# Substitutions in a minibinder against an Achromobacter DUF3617 protein

The target, a DUF3617 family protein from Achromobacter: MKNWLCGAGVIGMLLAGPAAAQYIATWQDPAGVWKGPAANQPGTDLNFAEGAAHRACLDRGIPKLWNRVAKVTEKATGKVVLELDCNAERAKTKERQAATNPPQDTTMYQAYWQEQSGQWKAAVTAPRHPGLLLASAKGYAYEACKDRGNPKDLKLASKVTEKDTGKVVLELDCNVERAKLKAGSNAAKPGRDAASAKQ

The starting design, a 79-residue minibinder: MKISEEEYQYVVDLLKGFLYYRVAQSPDIIDYSFEEIKEEVELFPDLYNMVVSMLGEEEYEKLLRRLFEKVKRKYRERR

Modelled complex:
């Protein structure tokens, strides 16, 4: 009985397998000292921990701050599941950025939403606003489609355009977006799409 | 480093939009620690470099923490 109340209620979980595997990223600083999150922090899923290891290898602007090695271990066992040479990772990142036009190109973006009247409004209108980075502009477009307390305030659509050309790079039907949220859909697997969205 | 109120608001706009984007991609992000969300920003070097160059690291971290807590409260209330 006790096992069933604590562990036997988990029998179905045993048949389905535990999903509690947790991972932690650590890195070796320039002096050779291993660093990482505080010991009392819970671990993360694998994709998040892998992203943290890649981030630890990034170019930090000052070479004396550059880490040497990053790794991901399974927290419960100490098993190393990823190990990165940070010099090699920085070199790969530089080559990718050189091949894919750096994120610091001059393209800036604007987000808009469509009110129920059909009128389009800009998300940010400050007179000298240089425009938004792409991820930020997408954020405003998605946020515009969220439910509101008053049905009359619901937006019909949203979009992101390039600021200089007006070219539409994202367009959302807000009824579809609200329906996705209502269904409780988890739009993405746990993990880090950010590593692939450098643009 | 001292920036105008207009420049500060621009950084606020960038970070807030980014957090909205990440929540839209993965709603579970509201359960992240501050260190985890800070690491998310660092994966976007154009955003990270711009914000840190304008505010400095200390003020950037204070602002990101404040905005992240605000976003977490907003989404927890809406469910």
């Amino acid at each position: 009985m006790k096992n069933w109340l604590c562990g036997a209620g988990v029998i179905g979980m045993l048949l389905a397998g535990p999903a509690a595997a947790q991972y932690i990223a650590t890195w070796q600083d320039p002096a050779g000292v291993w660093k990482g999150p505080a010991a009392n922090q819970p671990g993360t899923d694998l994709n998040f921990a892998e992203g943290a290891a890649h981030r630890a290898c990034l170019d930090r602007g000052i070479p004396k701050l550059w880490n040497r090695v990053a790794k991901v271990t399974e927290k419960a066992t100490g098993k190393v599941v990823l190990e990165l040479d940070c010099n090699a990772e920085r070199a790969k990142t530089k080559e990718r950025q050189a091949a894919t036009n750096p994120p610091q190109d001059t393209t800036m973006y604007q987000a808009y939403w469509q009110e129920q009247s059909g009128q389009w409004k800009a998300a940010v209108t400050a007179p000298r606003h240089p425009g938004l980075l792409l991820a930020s502009a997408k954020g405003y477009a998605y946020e515009a489609c969220k439910d509101r307390g008053n049905p009359k305030d619901l937006k019909l659509a949203s979009k992101v355009t390039e600021k200089d050309t007006g070219k539409v790079v994202l367009e959302l039907d807000c009824n579809v977006e609200r329906a996705k949220l209502k269904a409780g859909s988890n739009a993405a697997k746990p993990g880090r799409d950010a590593a692939s969205a450098k643009q | 480093m001292k920036i105008s109120e207009e420049e500060y608001q621009y950084v606020v706009d960038l970070l807030k939009g980014f957090l909205y984007y990440r929540v839209a991609q993965s709603p579970d992000i509201i359960d992240y620690s501050f260190e985890e969300i800070k690491e998310e920003v660092e994966l976007f070097p154009d955003l990270y470099n711009m914000v840190v160059s304008m505010l400095g690291e200390e003020e950037y971290e204070k602002l990101l923490r404040r905005l992240f807590e605000k976003v977490k409260r907003k989404y927890r209330e809406r469910r």

All structures and effects on binding described here came from prediction, not from laboratory tests.

The site centred on a target helix running through Ala135, Gly139, Tyr140, Glu143 and Lys146, together with the preceding loop from Arg128 to Leu133. The binder's first helix lay across both. Binder residues 44 to 47 met target Leu133 and Ala135, while the binder's fifth helix faced target Glu143 and Lys146. Every substitution was made in the binder, and each trial was built on, and compared with, the best design so far.

## Trial 1: Gly17Phe and Glu36Trp

Gly17, in the first helix, lightly touched target Ala135, Ser136, Gly139 and Tyr140; Glu36, in the third, had no steady contact. Carrying Gly17Phe and Glu36Trp, the binder was predicted to bind far less well. It could not be placed reliably, perhaps because a ring at position 17 held the helices apart.

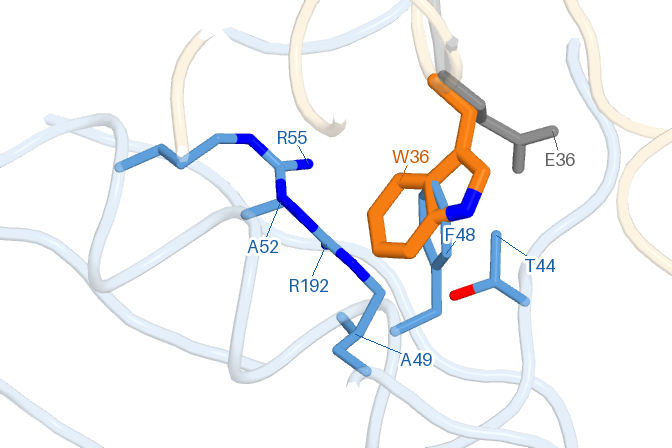
Glu36Trp overlaid on the earlier pose, with the old side chain gray, the new one orange, and target residues including Phe48 and Arg55 blue. Here and below, any dashes link polar atoms that lie close in one sampled model; a bond that most other predictions lack is treated as absent in the text.

## Trial 2: Tyr10Met and Lys16Arg

In the first helix, Tyr10 rested on target His129 and Pro130 and hydrogen-bonded to the Gly131 backbone, while Lys16 grazed target Tyr140. In silico, Tyr10Met with Lys16Arg left affinity about the same, and neither was kept. Met10 retained the packing without the hydrogen bond, and Arg16 gained one to target Tyr140, possibly in compensation.

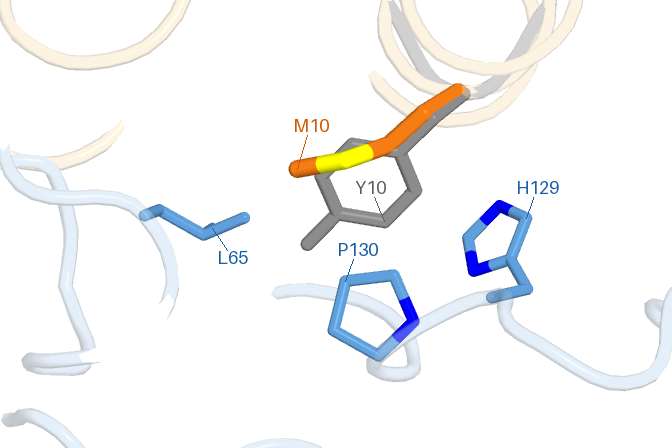
Tyr10Met near target His129 and Pro130, with the old binder overlaid on the new pose.

## Trial 3: Tyr20Ser and Tyr32Trp

Tyr20, in the first helix, lay against target Gly139, Tyr140 and Glu143; loop residue Tyr32 had no steady partner. With Tyr20Ser and Tyr32Trp, modelled binding was severely compromised. Ser20 reached only target Gly139, and the binder shifted, parting its Asp13 from target Val124. A hydrogen bond from Trp32 to target Gln41 apparently could not replace the ring's broad surface.

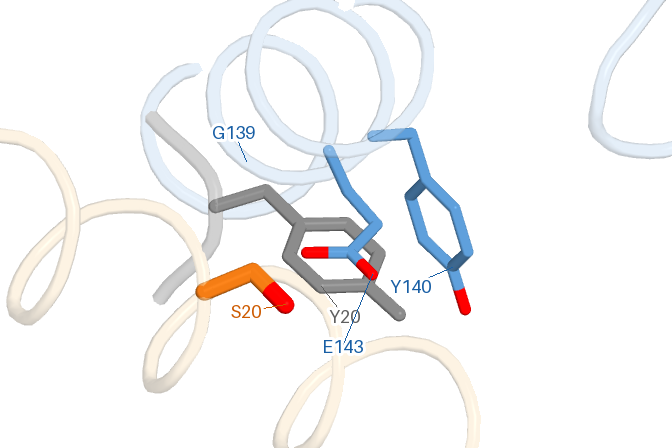
Tyr20Ser beside target Gly139, Tyr140 and Glu143.

## Trial 4: Glu6Asp and Tyr20Glu

Glu6, in the first helix, formed a salt bridge with target Arg128, and Tyr20 covered the target helix. Carrying Glu6Asp and Tyr20Glu, the binder was greatly impaired in predicted binding. No dependable pose emerged. Glu20 may have been repelled by target Glu143, though the shorter Asp6 could also have contributed.

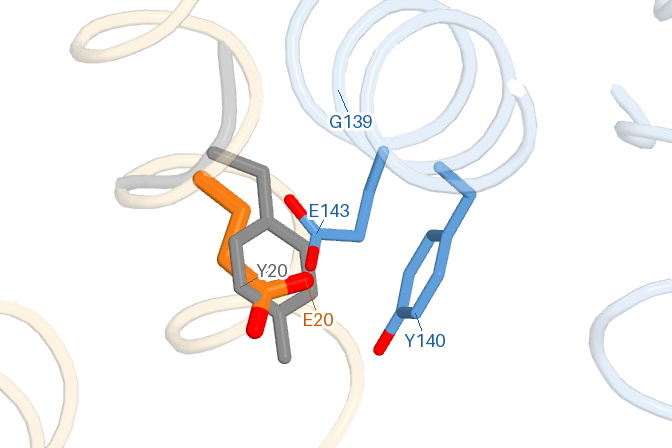
Tyr20Glu overlaid on the earlier pose, beside target Gly139, Tyr140 and Glu143.

## Trial 5: Lys16Arg and Phe44Tyr

Lys16 grazed target Tyr140, and loop residue Phe44 sat on target Ala135. In silico, Lys16Arg with Phe44Tyr raised affinity, and both were carried forward. The pose shifted, yet each new residue made the same contact as its predecessor, so the contacts did not explain the gain.

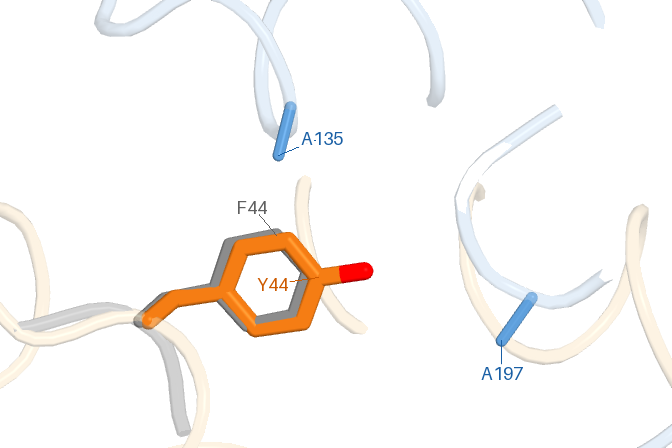
Phe44Tyr near target Ala135 and Ala197, with the old binder overlaid on the new pose.

## Trial 6: Gly17Thr and Asn49Gln

Gly17 sat close to the target helix; Asn49, in the binder's fourth helix, made no lasting contact. With Gly17Thr and Asn49Gln, binding was expected to be far weaker. No reliable complex was found, suggesting that even threonine's modest, branched side chain crowded position 17.

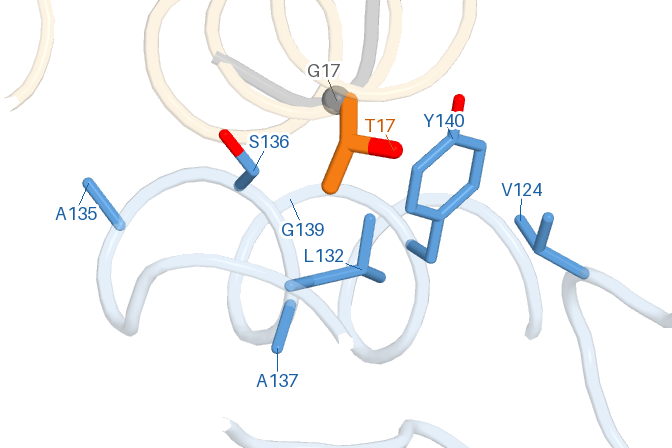
Gly17Thr overlaid on the earlier pose, near target Ser136, Gly139 and Tyr140.

## Trial 7: Glu39Ser and Asp46Asn

Glu39, in the third helix, had no steady partner, and Asp46, in the fourth, now only brushed target Leu133. Carrying Glu39Ser and Asp46Asn, the binder improved in predicted binding and became the best design so far. Ser39 stayed unengaged, but Asn46 packed against target Gln199, their backbones hydrogen-bonded, and binder Tyr44 reached target Lys198. Removing negative charge may have let the target's C-terminus approach, although neither substitution was tested alone.

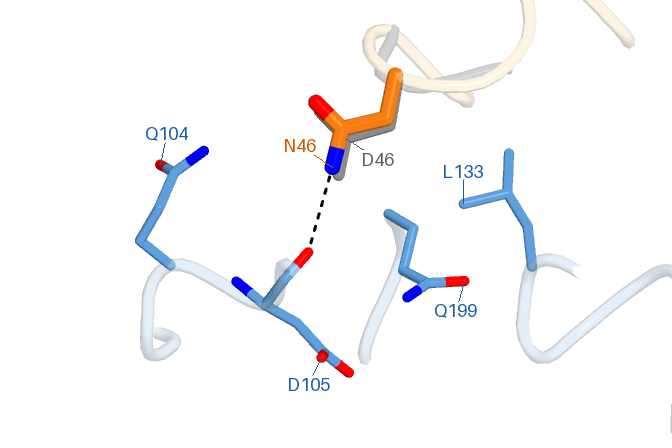
Asp46Asn near target Leu133 and Gln199, with the old binder overlaid on the new pose.

## Trial 8: Tyr32Gln and Asn49Val

Tyr32 by now leaned on target Phe48, while Asn49 remained free. In silico, Tyr32Gln with Asn49Val scarcely altered affinity, and the pair was set aside. Gln32 grazed target Gln41, Val49 grazed target Arg60, and binder Tyr44 lost target Lys198. These peripheral contacts seemed to matter little.

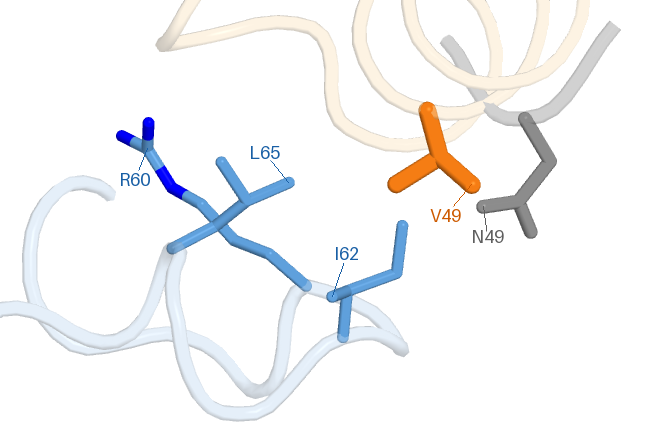
Asn49Val near target Arg60, Ile62 and Leu65.

## Trial 9: Arg16Met and Leu47Gln

Arg16 brushed target Tyr140, and Leu47, in the fourth helix, packed against target Leu133. With Arg16Met and Leu47Gln, modelled binding was essentially untouched, and neither was kept. Met16 made the same light contact, while Gln47 kept the packing and hydrogen-bonded to target Ser136. The shifted binder gained contacts with target Gly191 and Arg192 but lost Lys198, plausibly an even exchange.

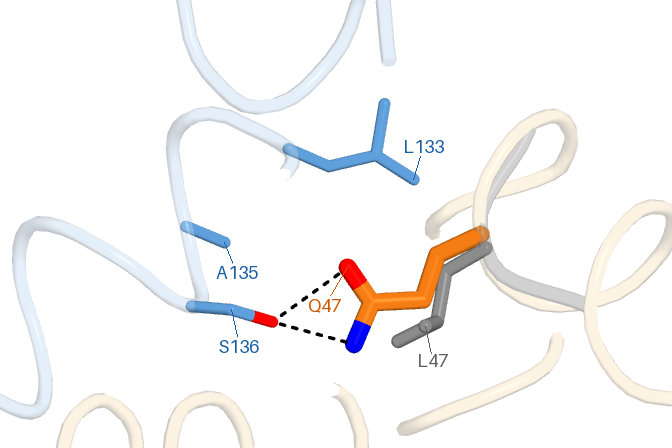
Leu47Gln near target Leu133 and Ser136, with the old binder overlaid on the new pose.

## Trial 10: Gly17Val and Tyr75Trp

Gly17 faced the target helix, and Tyr75, in the binder's fifth helix, hydrogen-bonded to target Glu143. Carrying Gly17Val and Tyr75Trp, the binder was predicted to be severely impaired. As with the earlier replacements of Gly17, no trustworthy pose resulted. Lack of room was the likeliest shared cause, though each had come with another substitution.

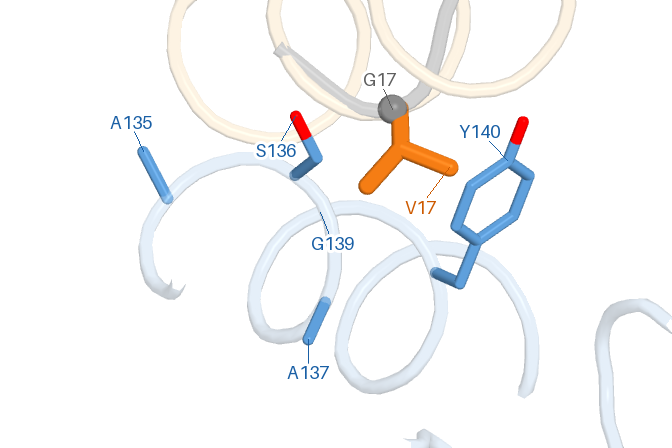
Gly17Val overlaid on the earlier pose, near target Ala135, Ser136, Gly139 and Tyr140.

## Trial 11: Leu47Arg and Arg78Leu

Leu47 rested on target Leu133, and Arg78, in the fifth helix, formed a salt bridge with target Glu143. In silico, Leu47Arg with Arg78Leu lowered affinity. Arg47 kept the packing and hydrogen-bonded to target Ser136, but Leu78 merely grazed target Asp147. Binder Tyr75 lost its hydrogen bond, and binder Tyr44 slid onto target Ser196 and Ala197. The weaker hold on target Glu143 probably contributed.

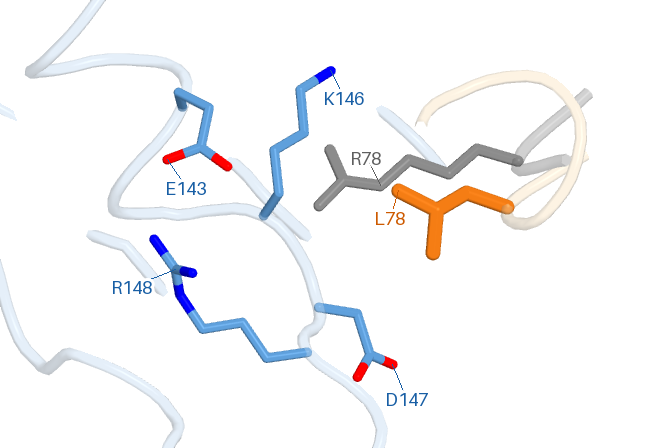
Arg78Leu near target Glu143, Lys146, Asp147 and Arg148.

## Trial 12: Arg16Glu and Arg78Leu

Arg16 lightly touched target Tyr140, and Arg78 paired with target Glu143. With Arg16Glu and Arg78Leu, binding was expected to be compromised. Glu16 kept the light contact, Leu78 had no steady partner, and binder Lys74 moved near the like-charged target Arg148. Two setbacks sharing Arg78Leu suggested that the salt bridge mattered, without isolating it.

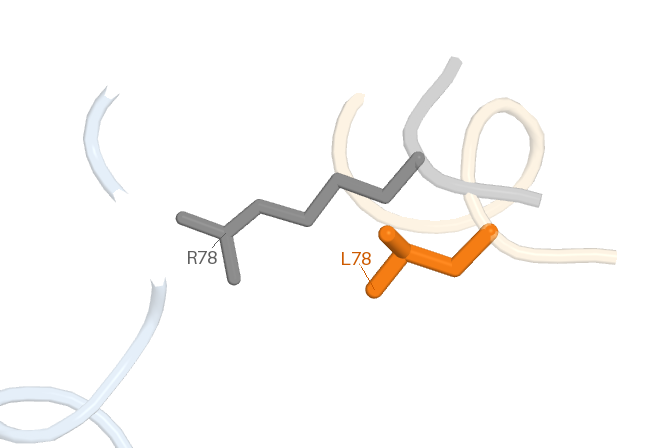
Arg78Leu, with the old binder overlaid on the new pose and no target residue near enough to draw.

## Trial 13: Ser26Phe and Tyr44Arg

Loop residue Ser26 had no lasting contact, whereas Tyr44 lay against target Ala135 and Lys198. Carrying Ser26Phe and Tyr44Arg, the binder was weaker in predicted binding. Phe26 grazed target Lys189, and Arg44 only skimmed target Ala135 and the C-terminal residues. Flexible arginine was probably a poor replacement for a flat ring.

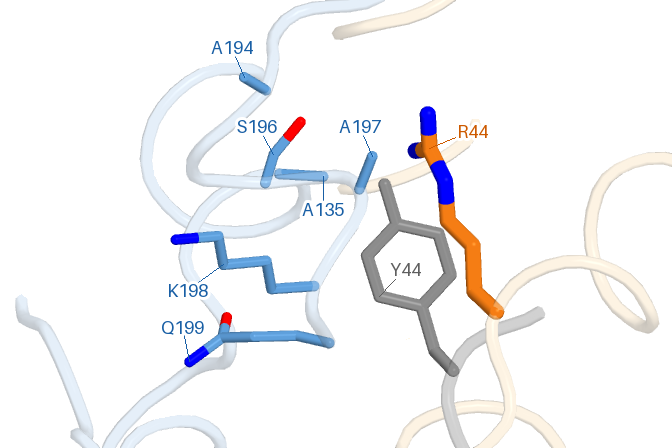
Tyr44Arg near target Ala135 and Ser196 to Gln199.

## Trial 14: Gln25Glu and Tyr44Asp

Gln25, ending the first helix, brushed target Tyr142 and Pro190; Tyr44 packed against target Ala135 and Lys198. In silico, Gln25Glu with Tyr44Asp reduced affinity. Glu25 just reached target Arg55, Asp44 hardly met target Ala135, and binder Asn46 lost its packing with target Gln199. Removing the ring again appeared costly.

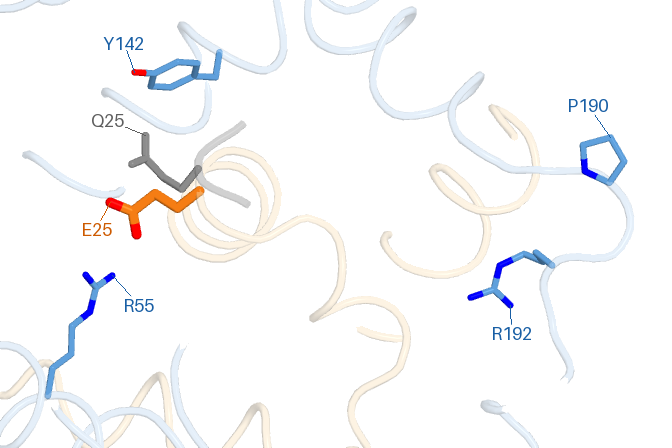
Gln25Glu near target Arg55, Tyr142, Pro190 and Arg192.

## Trial 15: Leu14Tyr and Leu47Tyr

Leu14, in the first helix, packed against target Leu132 and Leu133, sharing the latter with binder Leu47. With Leu14Tyr and Leu47Tyr, modelled binding was much weaker. Tyr14 met target His129 and Leu132 and hydrogen-bonded to the Gly131 backbone, while Tyr47 kept its packing and bonded to target Ser136. However, binder Tyr10 lost its own bond to target Gly131, and binder Tyr44 lost its packing. The larger rings seemed to gain hydrogen bonds by displacing their neighbours.

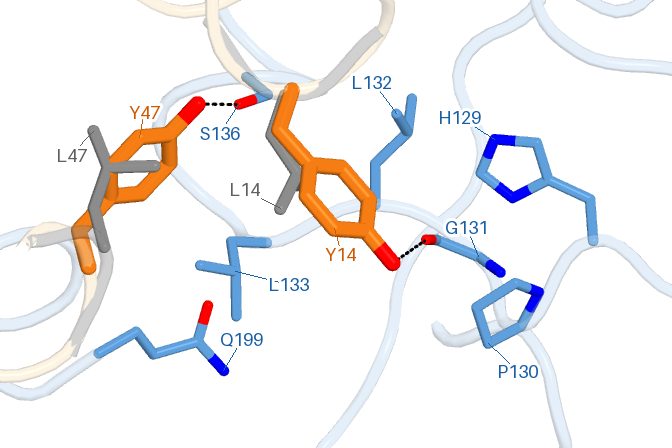
Leu14Tyr and Leu47Tyr near target His129 to Leu133 and Ser136, with the old binder overlaid on the new pose.

## Trial 16: Tyr20Gly and Leu47Lys

Tyr20 covered target Gly139, Tyr140 and Glu143, and Leu47 met target Leu133. Carrying Tyr20Gly and Leu47Lys, the binder was predicted to bind far more poorly. It could not be positioned with confidence. Glycine removed the ring and may have loosened the first helix; the part played by Lys47 was unclear.

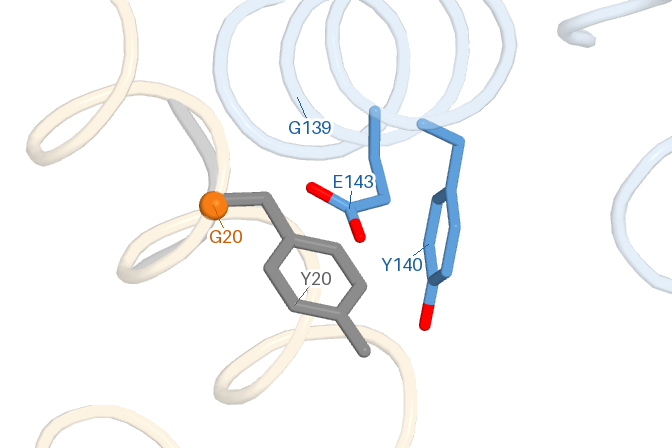
Tyr20Gly overlaid on the earlier pose, beside target Gly139, Tyr140 and Glu143.

## Trial 17: Met50Leu and Tyr75Glu

Met50, in the fourth helix, grazed target Met108, and Tyr75 hydrogen-bonded to target Glu143. In silico, Met50Leu with Tyr75Glu raised affinity, and both were kept. Leu50 had no steady contact, while Glu75 formed a salt bridge with target Lys146 despite lying near the like-charged target Glu143. The binder shifted, gaining packing with target Arg128, Arg192 and Ser196 and losing some with Leu133 and Lys198. The bridge, the new packing or both could have supplied the gain.

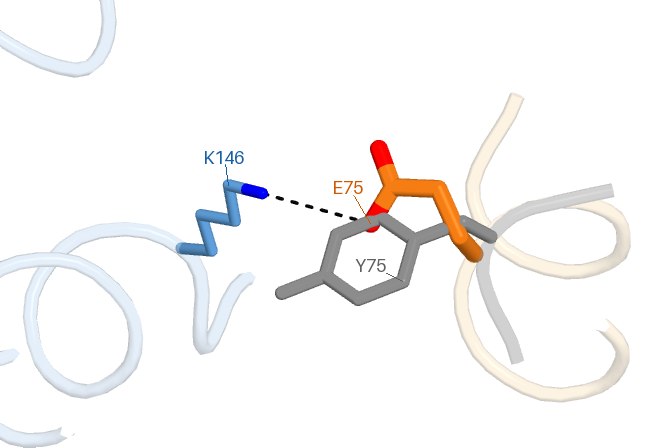
Tyr75Glu beside target Lys146, with the old binder overlaid on the new pose.

## Trial 18: Val12Ala and Leu43Tyr

Val12, in the first helix, brushed target Tyr140; Leu43, in the third, held target Arg192 through packing and a backbone hydrogen bond. With Val12Ala and Leu43Tyr, binding was expected to stay about the same, and neither was kept. Ala12 lost contact, and Tyr43 lay against target Arg55 and Arg192 without the hydrogen bond, perhaps a balanced trade.

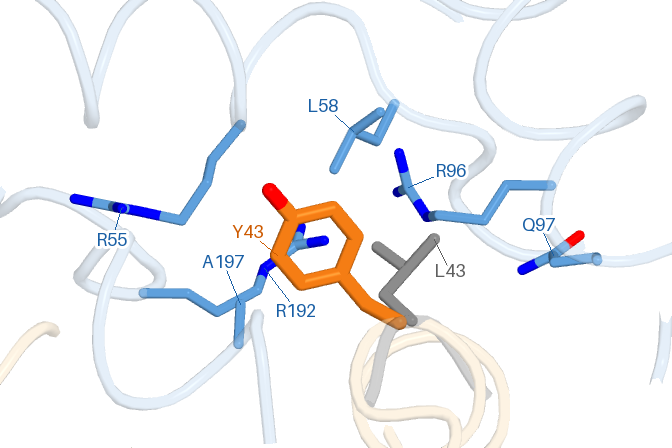
Leu43Tyr near target Arg55 and Arg192, with the old binder overlaid on the new pose.

## The final design

The best design overall came from trial 17 and carried Lys16Arg, Glu39Ser, Phe44Tyr, Asp46Asn, Met50Leu and Tyr75Glu. It was predicted to bind far better than the start, with a confidently modelled interface.

Its sequence: MKISEEEYQYVVDLLRGFLYYRVAQSPDIIDYSFEEIKSEVELYPNLYNLVVSMLGEEEYEKLLRRLFEKVKRKERERR

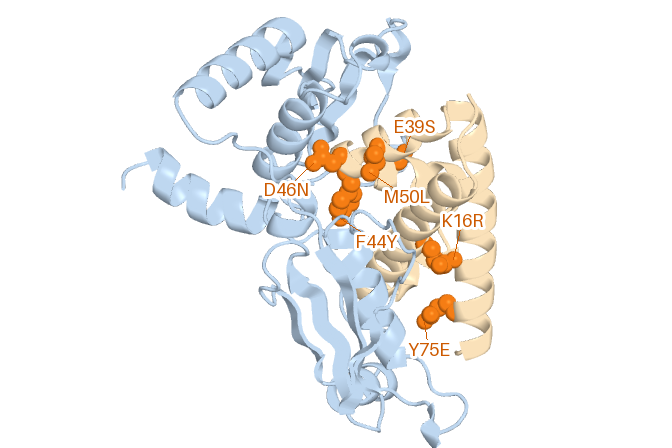
The final complex, with the target pale blue, the binder pale orange and the side chains that differ from the start as orange spheres.

## What this target wants from a binder

The predictions favored a first helix lying close against the target, with glycine at position 17, an aromatic ring at 20 over target Gly139 and Tyr140, and leucine at 14 against target Leu132. Binder Glu6, Tyr10, Asp13, Tyr21 and Ala24 completed that face.

Beside it, they favored tyrosine at 44, between target Ala135 and the C-terminal stretch, and neutral asparagine at 46. Leucine at 47 covered target Leu133, though glutamine appeared tolerable. In the fifth helix they favored complementary charges: binder Lys74 and Arg78 for target Glu143, and binder Glu75 for target Lys146.

The predictions argued against adding a side chain at 17, removing the ring at 20 or 44, placing tyrosines at both 14 and 47, and giving up the positive charge at 78. Because substitutions always came in pairs, these preferences remained inferences, firmest where several variants at one position agreed.